Side-chain swaps in a minibinder against acetolactate synthase

The target was bacterial acetolactate synthase.

Target sequence: MTEADPIAVPSGQAVTLIDTIWNEPGPAGLTFRFRFLTPGIAAGGGVDYDTAFADMVALCESYVLPRVAEVVPPPVQVIVSLSDRPVPFGEADPDATQYFEAFSIRDGHCIWEAF

Starting binder sequence: QNYTPEIRKEYKEIKKKIAKTLKEAMKKKGLTLTEARKYKSRMMYILNEGYKTFKEGKKLVLKELKKLQ

Predicted starting complex, target first:
């Protein structure tokens, strides 16, 4: 069986990878986007924004970093997004719940730039 | 969308303005941390993915920031 390992996050919610976007630059420069399906963030799903934020930080540290560690040149920005339903990249779905966080990578860690 | 060096500088500058505006709104206007993070998330989406051009996205973000000031 070659099924992917479960993706663990602090909330315990279900997480699956929708896709990874490697070749679409962002305004910061080289940007890698990891897009996850997380039905639990939908209204009534039990995962509020504060919980989802902690999950996104954990996804960056535990899922994204190992997968970009050897990439040359390194990205200047990585993006973690959550969606309660599959939405194709570059499209909007007004019925979808989506959360989006950008990180930089410094000294082997994901850095969320606070206020 | 073509991200010129000038747009990259503008991106760095508007990120700083977002941070400053949200920090001040939390200190002075009762914005909660959760609300600030949600505002930042939406504005970063607009700048990175949500609009056809960076200039259109930046214009919308600046308009939203004025509402928070």

All structures and effects on binding came from computational prediction, and none was measured.

The first mutant swapped S to F at binder position 41 and M to V at position 44, which seemed to diminish predicted affinity greatly. S41 had touched target Y49 and hydrogen-bonded to the backbone of target F100. Phenylalanine lay against target Q98, Y99 and F100 but had no hydroxyl for that bond, a plausible cost. V44 still reached target F100. The starting design remained the parent sequence, the basis for further swaps and comparisons.

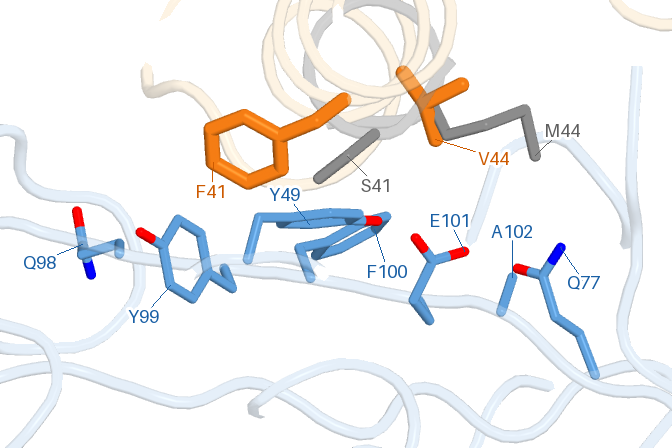
S to F at 41 and M to V at 44 near target Y49 and F100, with old side chains gray, new ones orange and target residues blue. Dashes in these pictures mark polar contacts in a single prediction; the discussion ignores those that don't recur across predictions.

In silico, swapping L to F at position 47, E to R at 49 and F to N at 54 lowered predicted affinity sharply. No reliable complex emerged. E49 had formed a salt bridge with target R33, so arginine may have introduced repulsion, while the swap at 54 removed a ring that had rested on target P27.

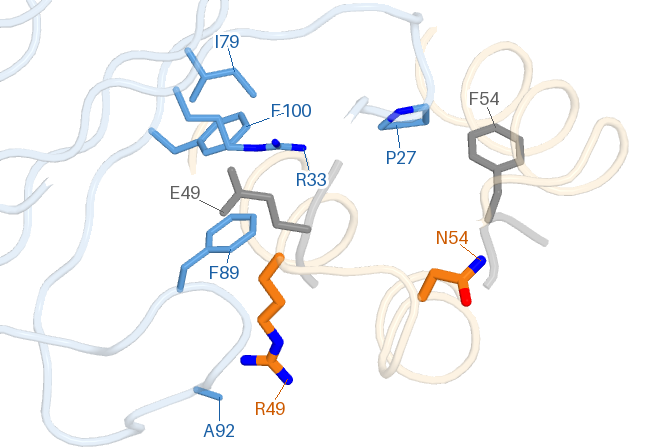
E to R at 49 and F to N at 54, with target P27, R33 and F89.

In our computational screen, K to Y at position 15 with T to N at 34 was predicted to weaken binding. K15 had paired with target E113, and T34 had hydrogen-bonded to target D50. Their replacements only grazed these acidic residues, so either lost polar contact could have mattered.

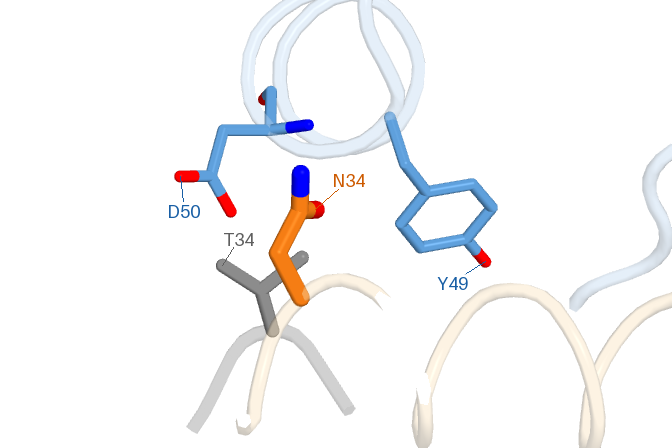
T to N at 34, beside target Y49 and D50.

According to the model, L to P at position 22, A to Q at 36 and F to D at 54 likely diminished binding severely. The binder could not be placed with confidence. L22 and A36 had flanked target F115, and F54 had met target P27. Proline probably disturbed the first helix, and polar replacements would suit these nonpolar contacts poorly.

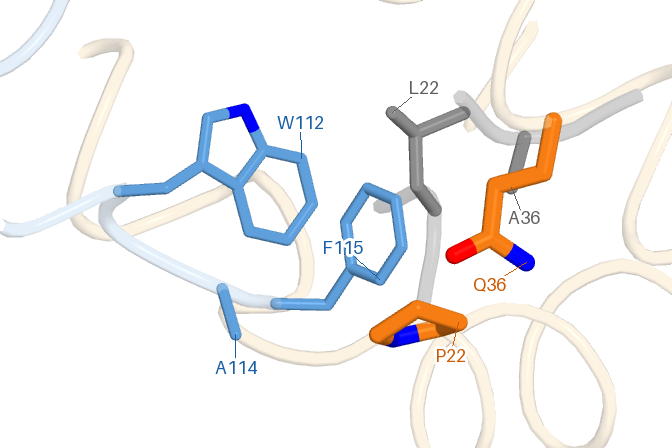
L to P at 22 and A to Q at 36 near target W112 and F115, with the mutant overlaid on the parent's pose.

Swapping K to R at position 40 and N to F at 48 seemed to reduce predicted affinity. R40 still met target F115 but lost lysine's contact with target W112 and its hydrogen bond to the target E113 backbone. F48 retained target P27 and F100 but lost target I79 and the hydrogen bond to target Q77, suggesting that a ring could not stand in for the amide.

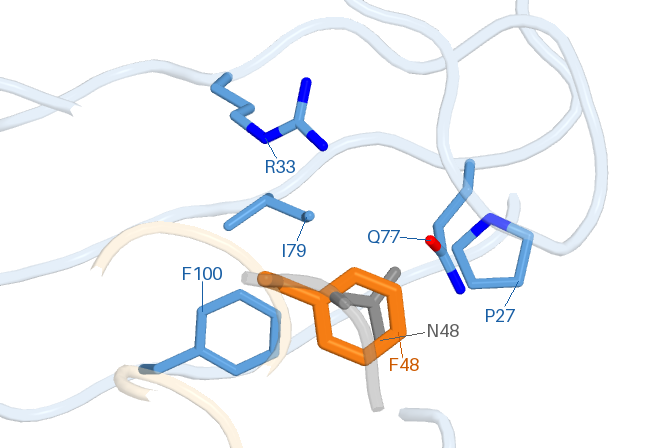
N to F at 48, among target P27, Q77, I79 and F100.

In silico, Y to T at position 11, K to H at 15 and N to M at 48 greatly lowered expected affinity. The binding geometry was uncertain. Both Y11 and N48 had hydrogen-bonded to target Q77, and a much shorter threonine and a nonpolar methionine would probably sustain neither bond.

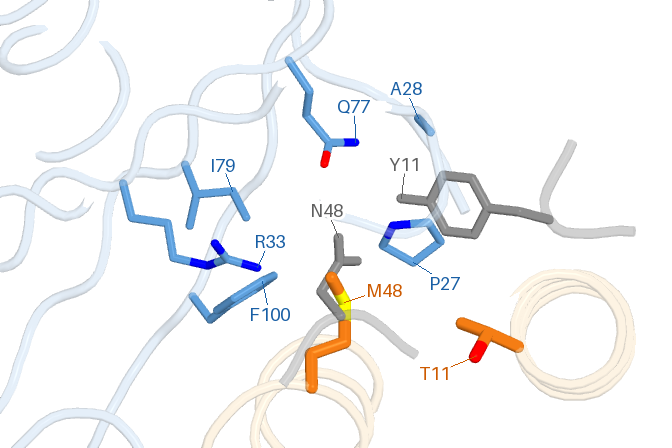
Y to T at 11 and N to M at 48, around target P27, A28 and Q77.

Our screen predicted that R to I at position 8 with E to D at 49 would leave binding about unchanged. Residue 8 only skimmed the target in either form. The shorter D49 preserved the salt bridge to target R33 and added a backbone hydrogen bond with target G90, while binder F54 lost target P27. Neither swap was kept.

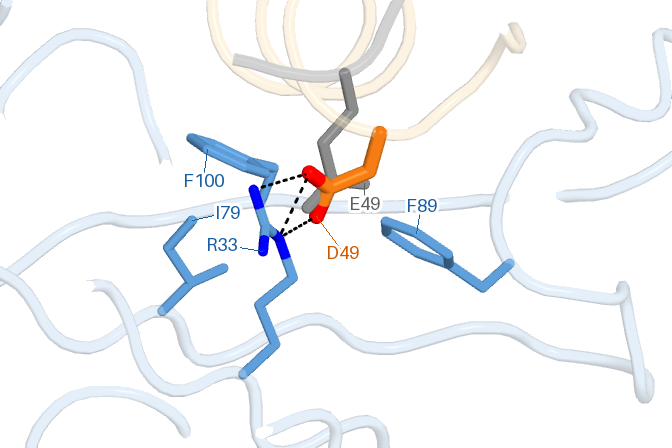
E to D at 49, with target R33, F89 and F100.

By the model's account, R to E at position 37 with E to Y at 49 likely weakened binding greatly. No dependable pose was obtained. R37 had lain against target Y49, F53, W112 and F115, and such aromatic rings generally suit a long cationic side chain better than a carboxylate. Tyrosine also removed the charge facing target R33.

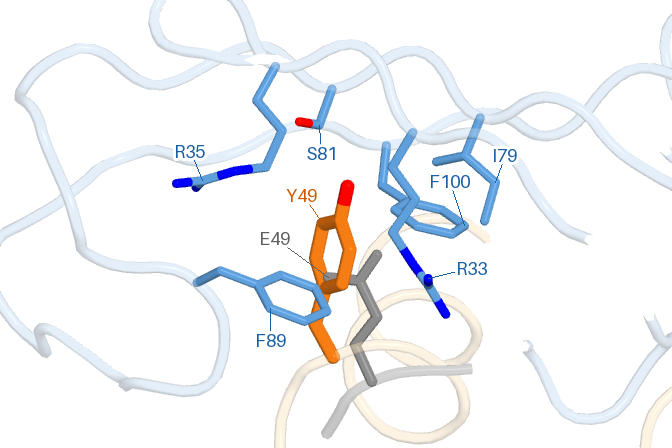
E to Y at 49, near target R33, R35 and F89.

Swapping Y to F at position 11 and A to V at 36 appeared to diminish modelled affinity. Lacking the hydroxyl, F11 kept target P27 but lost the hydrogen bond to target Q77 and contact with target A28. V36 lost alanine's steady contact with target F115, perhaps because a branched side chain fitted poorly.

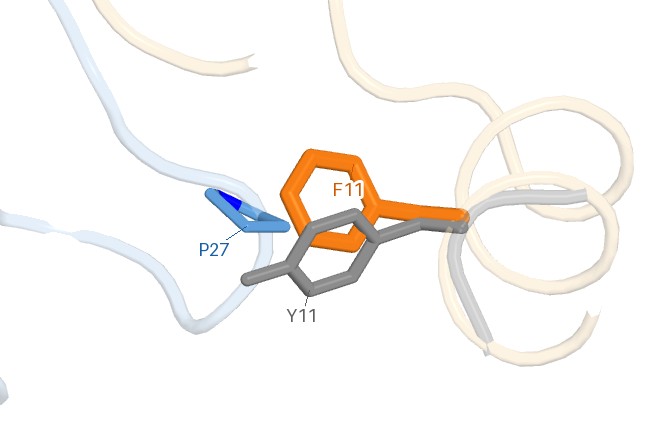
Y to F at 11 beside target P27, with the parent binder overlaid on the new pose.

In silico, R to Y at position 37 with E to W at 49 lowered expected affinity. Y37 retained three of arginine's aromatic partners but missed target F53. W49 touched only target G90, giving up the salt bridge to target R33 and packing against target F89 and F100.

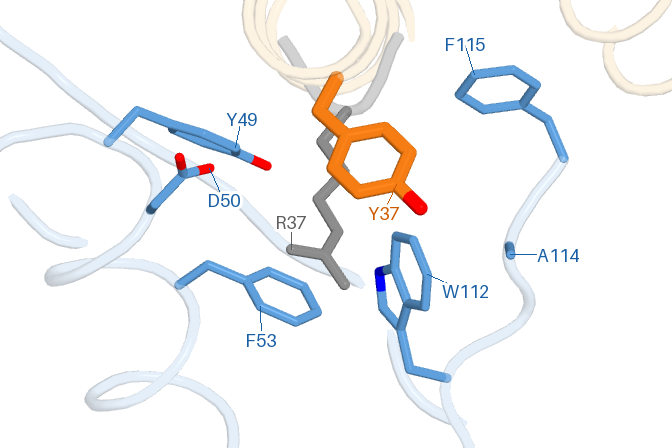
R to Y at 37, among target Y49, F53, W112 and F115.

In our screen, K to Y at position 15 with E to D at 49 was predicted to strengthen binding. Y15 replaced the salt bridge to target E113 with a hydrogen bond and packing. D49 kept glutamate's contacts and also packed against target R33. Each swap had appeared earlier in another pairing without benefit, so neither could be credited alone. This mutant became the parent sequence.

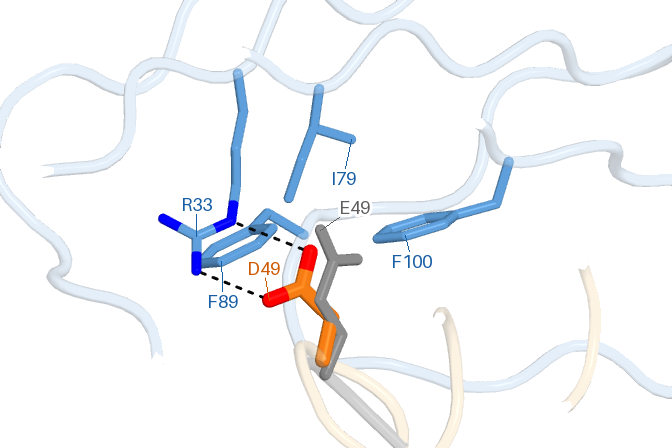
E to D at 49, beside target R33, I79, F89 and F100.

The model indicated that R to L at position 8, S to F at 41 and D to L at 49 likely impaired binding severely. It found no trustworthy arrangement. In the parent sequence, R8 had hydrogen-bonded to the target backbone at G26 and P27, S41 had done so at target F100, and D49 had paired with target R33. Hydrocarbon side chains could supply none of these bonds.

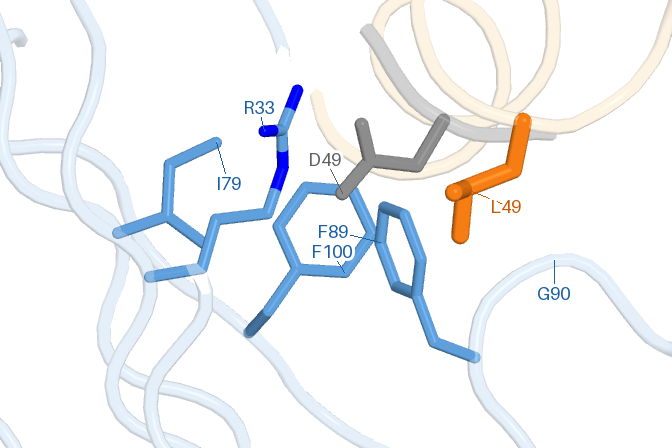
D to L at 49, near target R33, F89 and G90.

Swapping Y to F at position 3 and F to H at 54 seemed to cut predicted affinity sharply. F3 covered target P25, G26 and P27 as tyrosine had, whereas H54 lost contact with target P27. Binder N48 also lost its bond to target Q77. The contacts pointed toward position 54, although that swap was not tested alone.

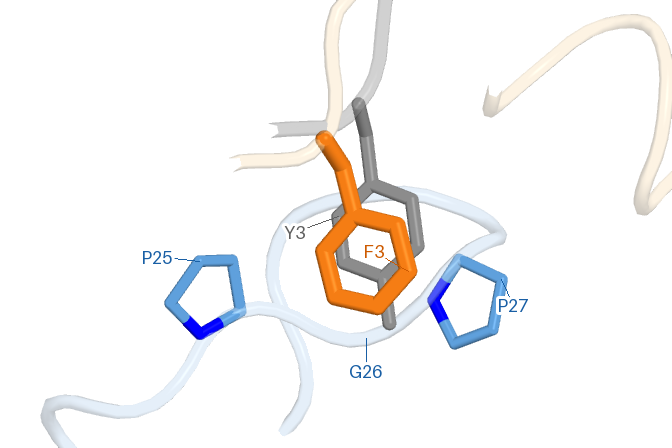
Y to F at 3, along target P25, G26 and P27.

In silico, N to K at position 2, Y to Q at 45 and K to N at 52 raised expected affinity. Positions 2 and 52 made no lasting target contact before or after. Q45 stayed against target F100 and added a hydrogen bond to target Q98, a plausible source of the gain. Binder Y51 also reached target G90, while D49 lost its salt bridge. All three swaps entered the parent sequence.

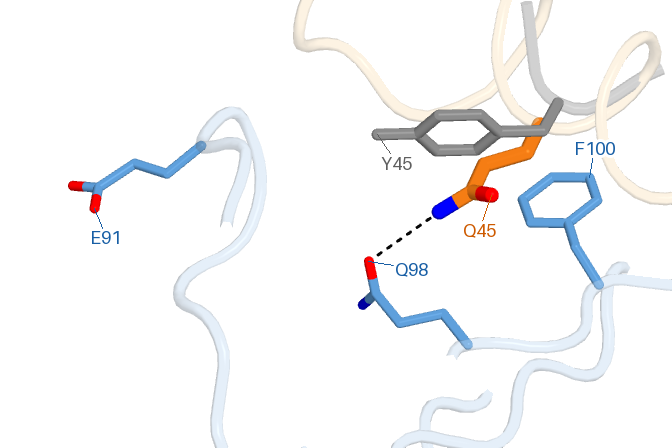
Y to Q at 45, with target E91, Q98 and F100.

Our screen predicted that Y back to K at position 15, with K to N at 40, would strengthen binding. Y15 had by then only brushed target E113, and K15 made no steady contact. N40 kept target F115 but gave up target W112 and the backbone bond to target E113. These losses did not explain the gain, though binder I7 and Y11 added packing against target P27 and Q77, respectively. Both swaps were carried forward.

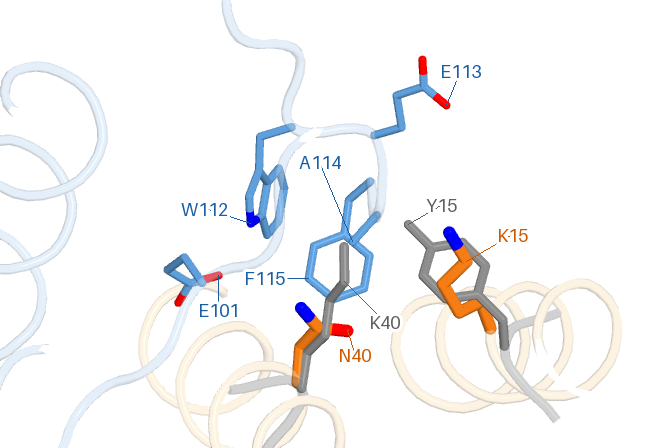
K to N at 40 and Y to K at 15, near target W112, E113 and F115.

According to the model, Y to W at position 11, I to M at 46 and N to E at 48 likely diminished binding. E48 reproduced asparagine's contacts, and residue 46 stayed off the interface. W11 retained target P27 and A28 but lost its packing and hydrogen bond with target Q77, a possible cause. The parent sequence was retained.

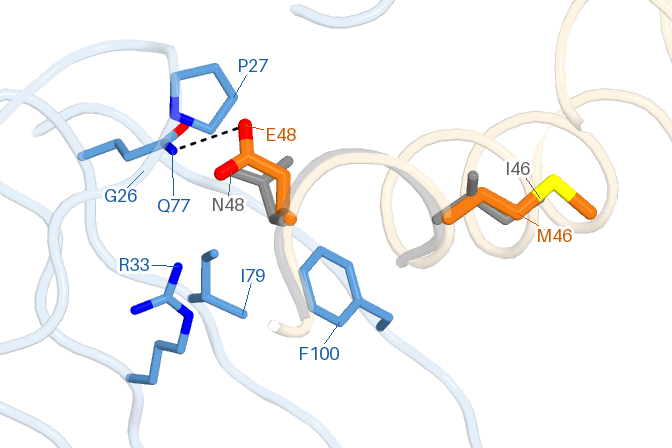
N to E at 48 and I to M at 46, with target R33, Q77, I79 and F100.

The best design was the fifteenth mutant, which was predicted to bind far better than the start, with a confidently modelled interface. It differed from the start in carrying K2, N40, Q45, D49 and N52.

Final binder sequence: QKYTPEIRKEYKEIKKKIAKTLKEAMKKKGLTLTEARKYNSRMMQILNDGYNTFKEGKKLVLKELKKLQ

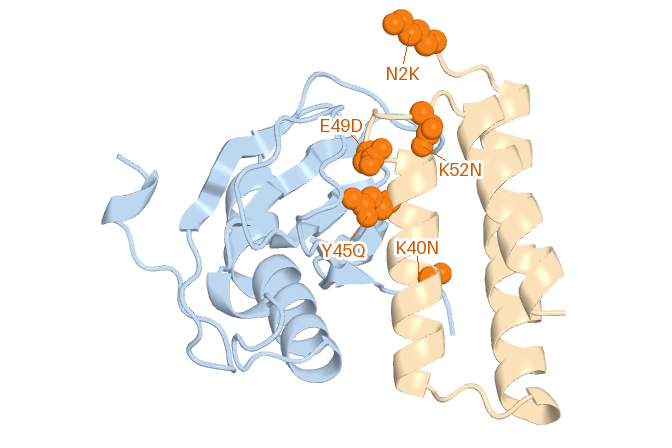
The final complex, with the target pale blue, the binder pale orange and side chains that differ from the start as orange spheres.

Overall, the predictions favored a binder that covered three nonpolar patches and hydrogen-bonded at their edges, although every preference was inferred from combined swaps. Target P27 was covered by binder I7 and the rings of Y3, Y11 and F54. Target F115 was surrounded by binder L22, K23, L33, a small A36 and N40, with the long, cationic R37 extending to the neighboring target aromatics. Target F100 was met by binder M44, Q45, N48 and D49.

At the edges, the favored designs had hydroxyls at binder Y11, T34 and S41 for target Q77, D50 and the F100 backbone, respectively, and amides at binder Q45 and N48 for target Q98 and Q77. They kept an acid at position 49, although its salt bridge appeared dispensable. The predictions disfavored mutants that removed those hydroxyls, replaced R37 or F54, enlarged A36, put proline in the first helix, made position 48 nonpolar, or placed a basic or hydrophobic residue at 49.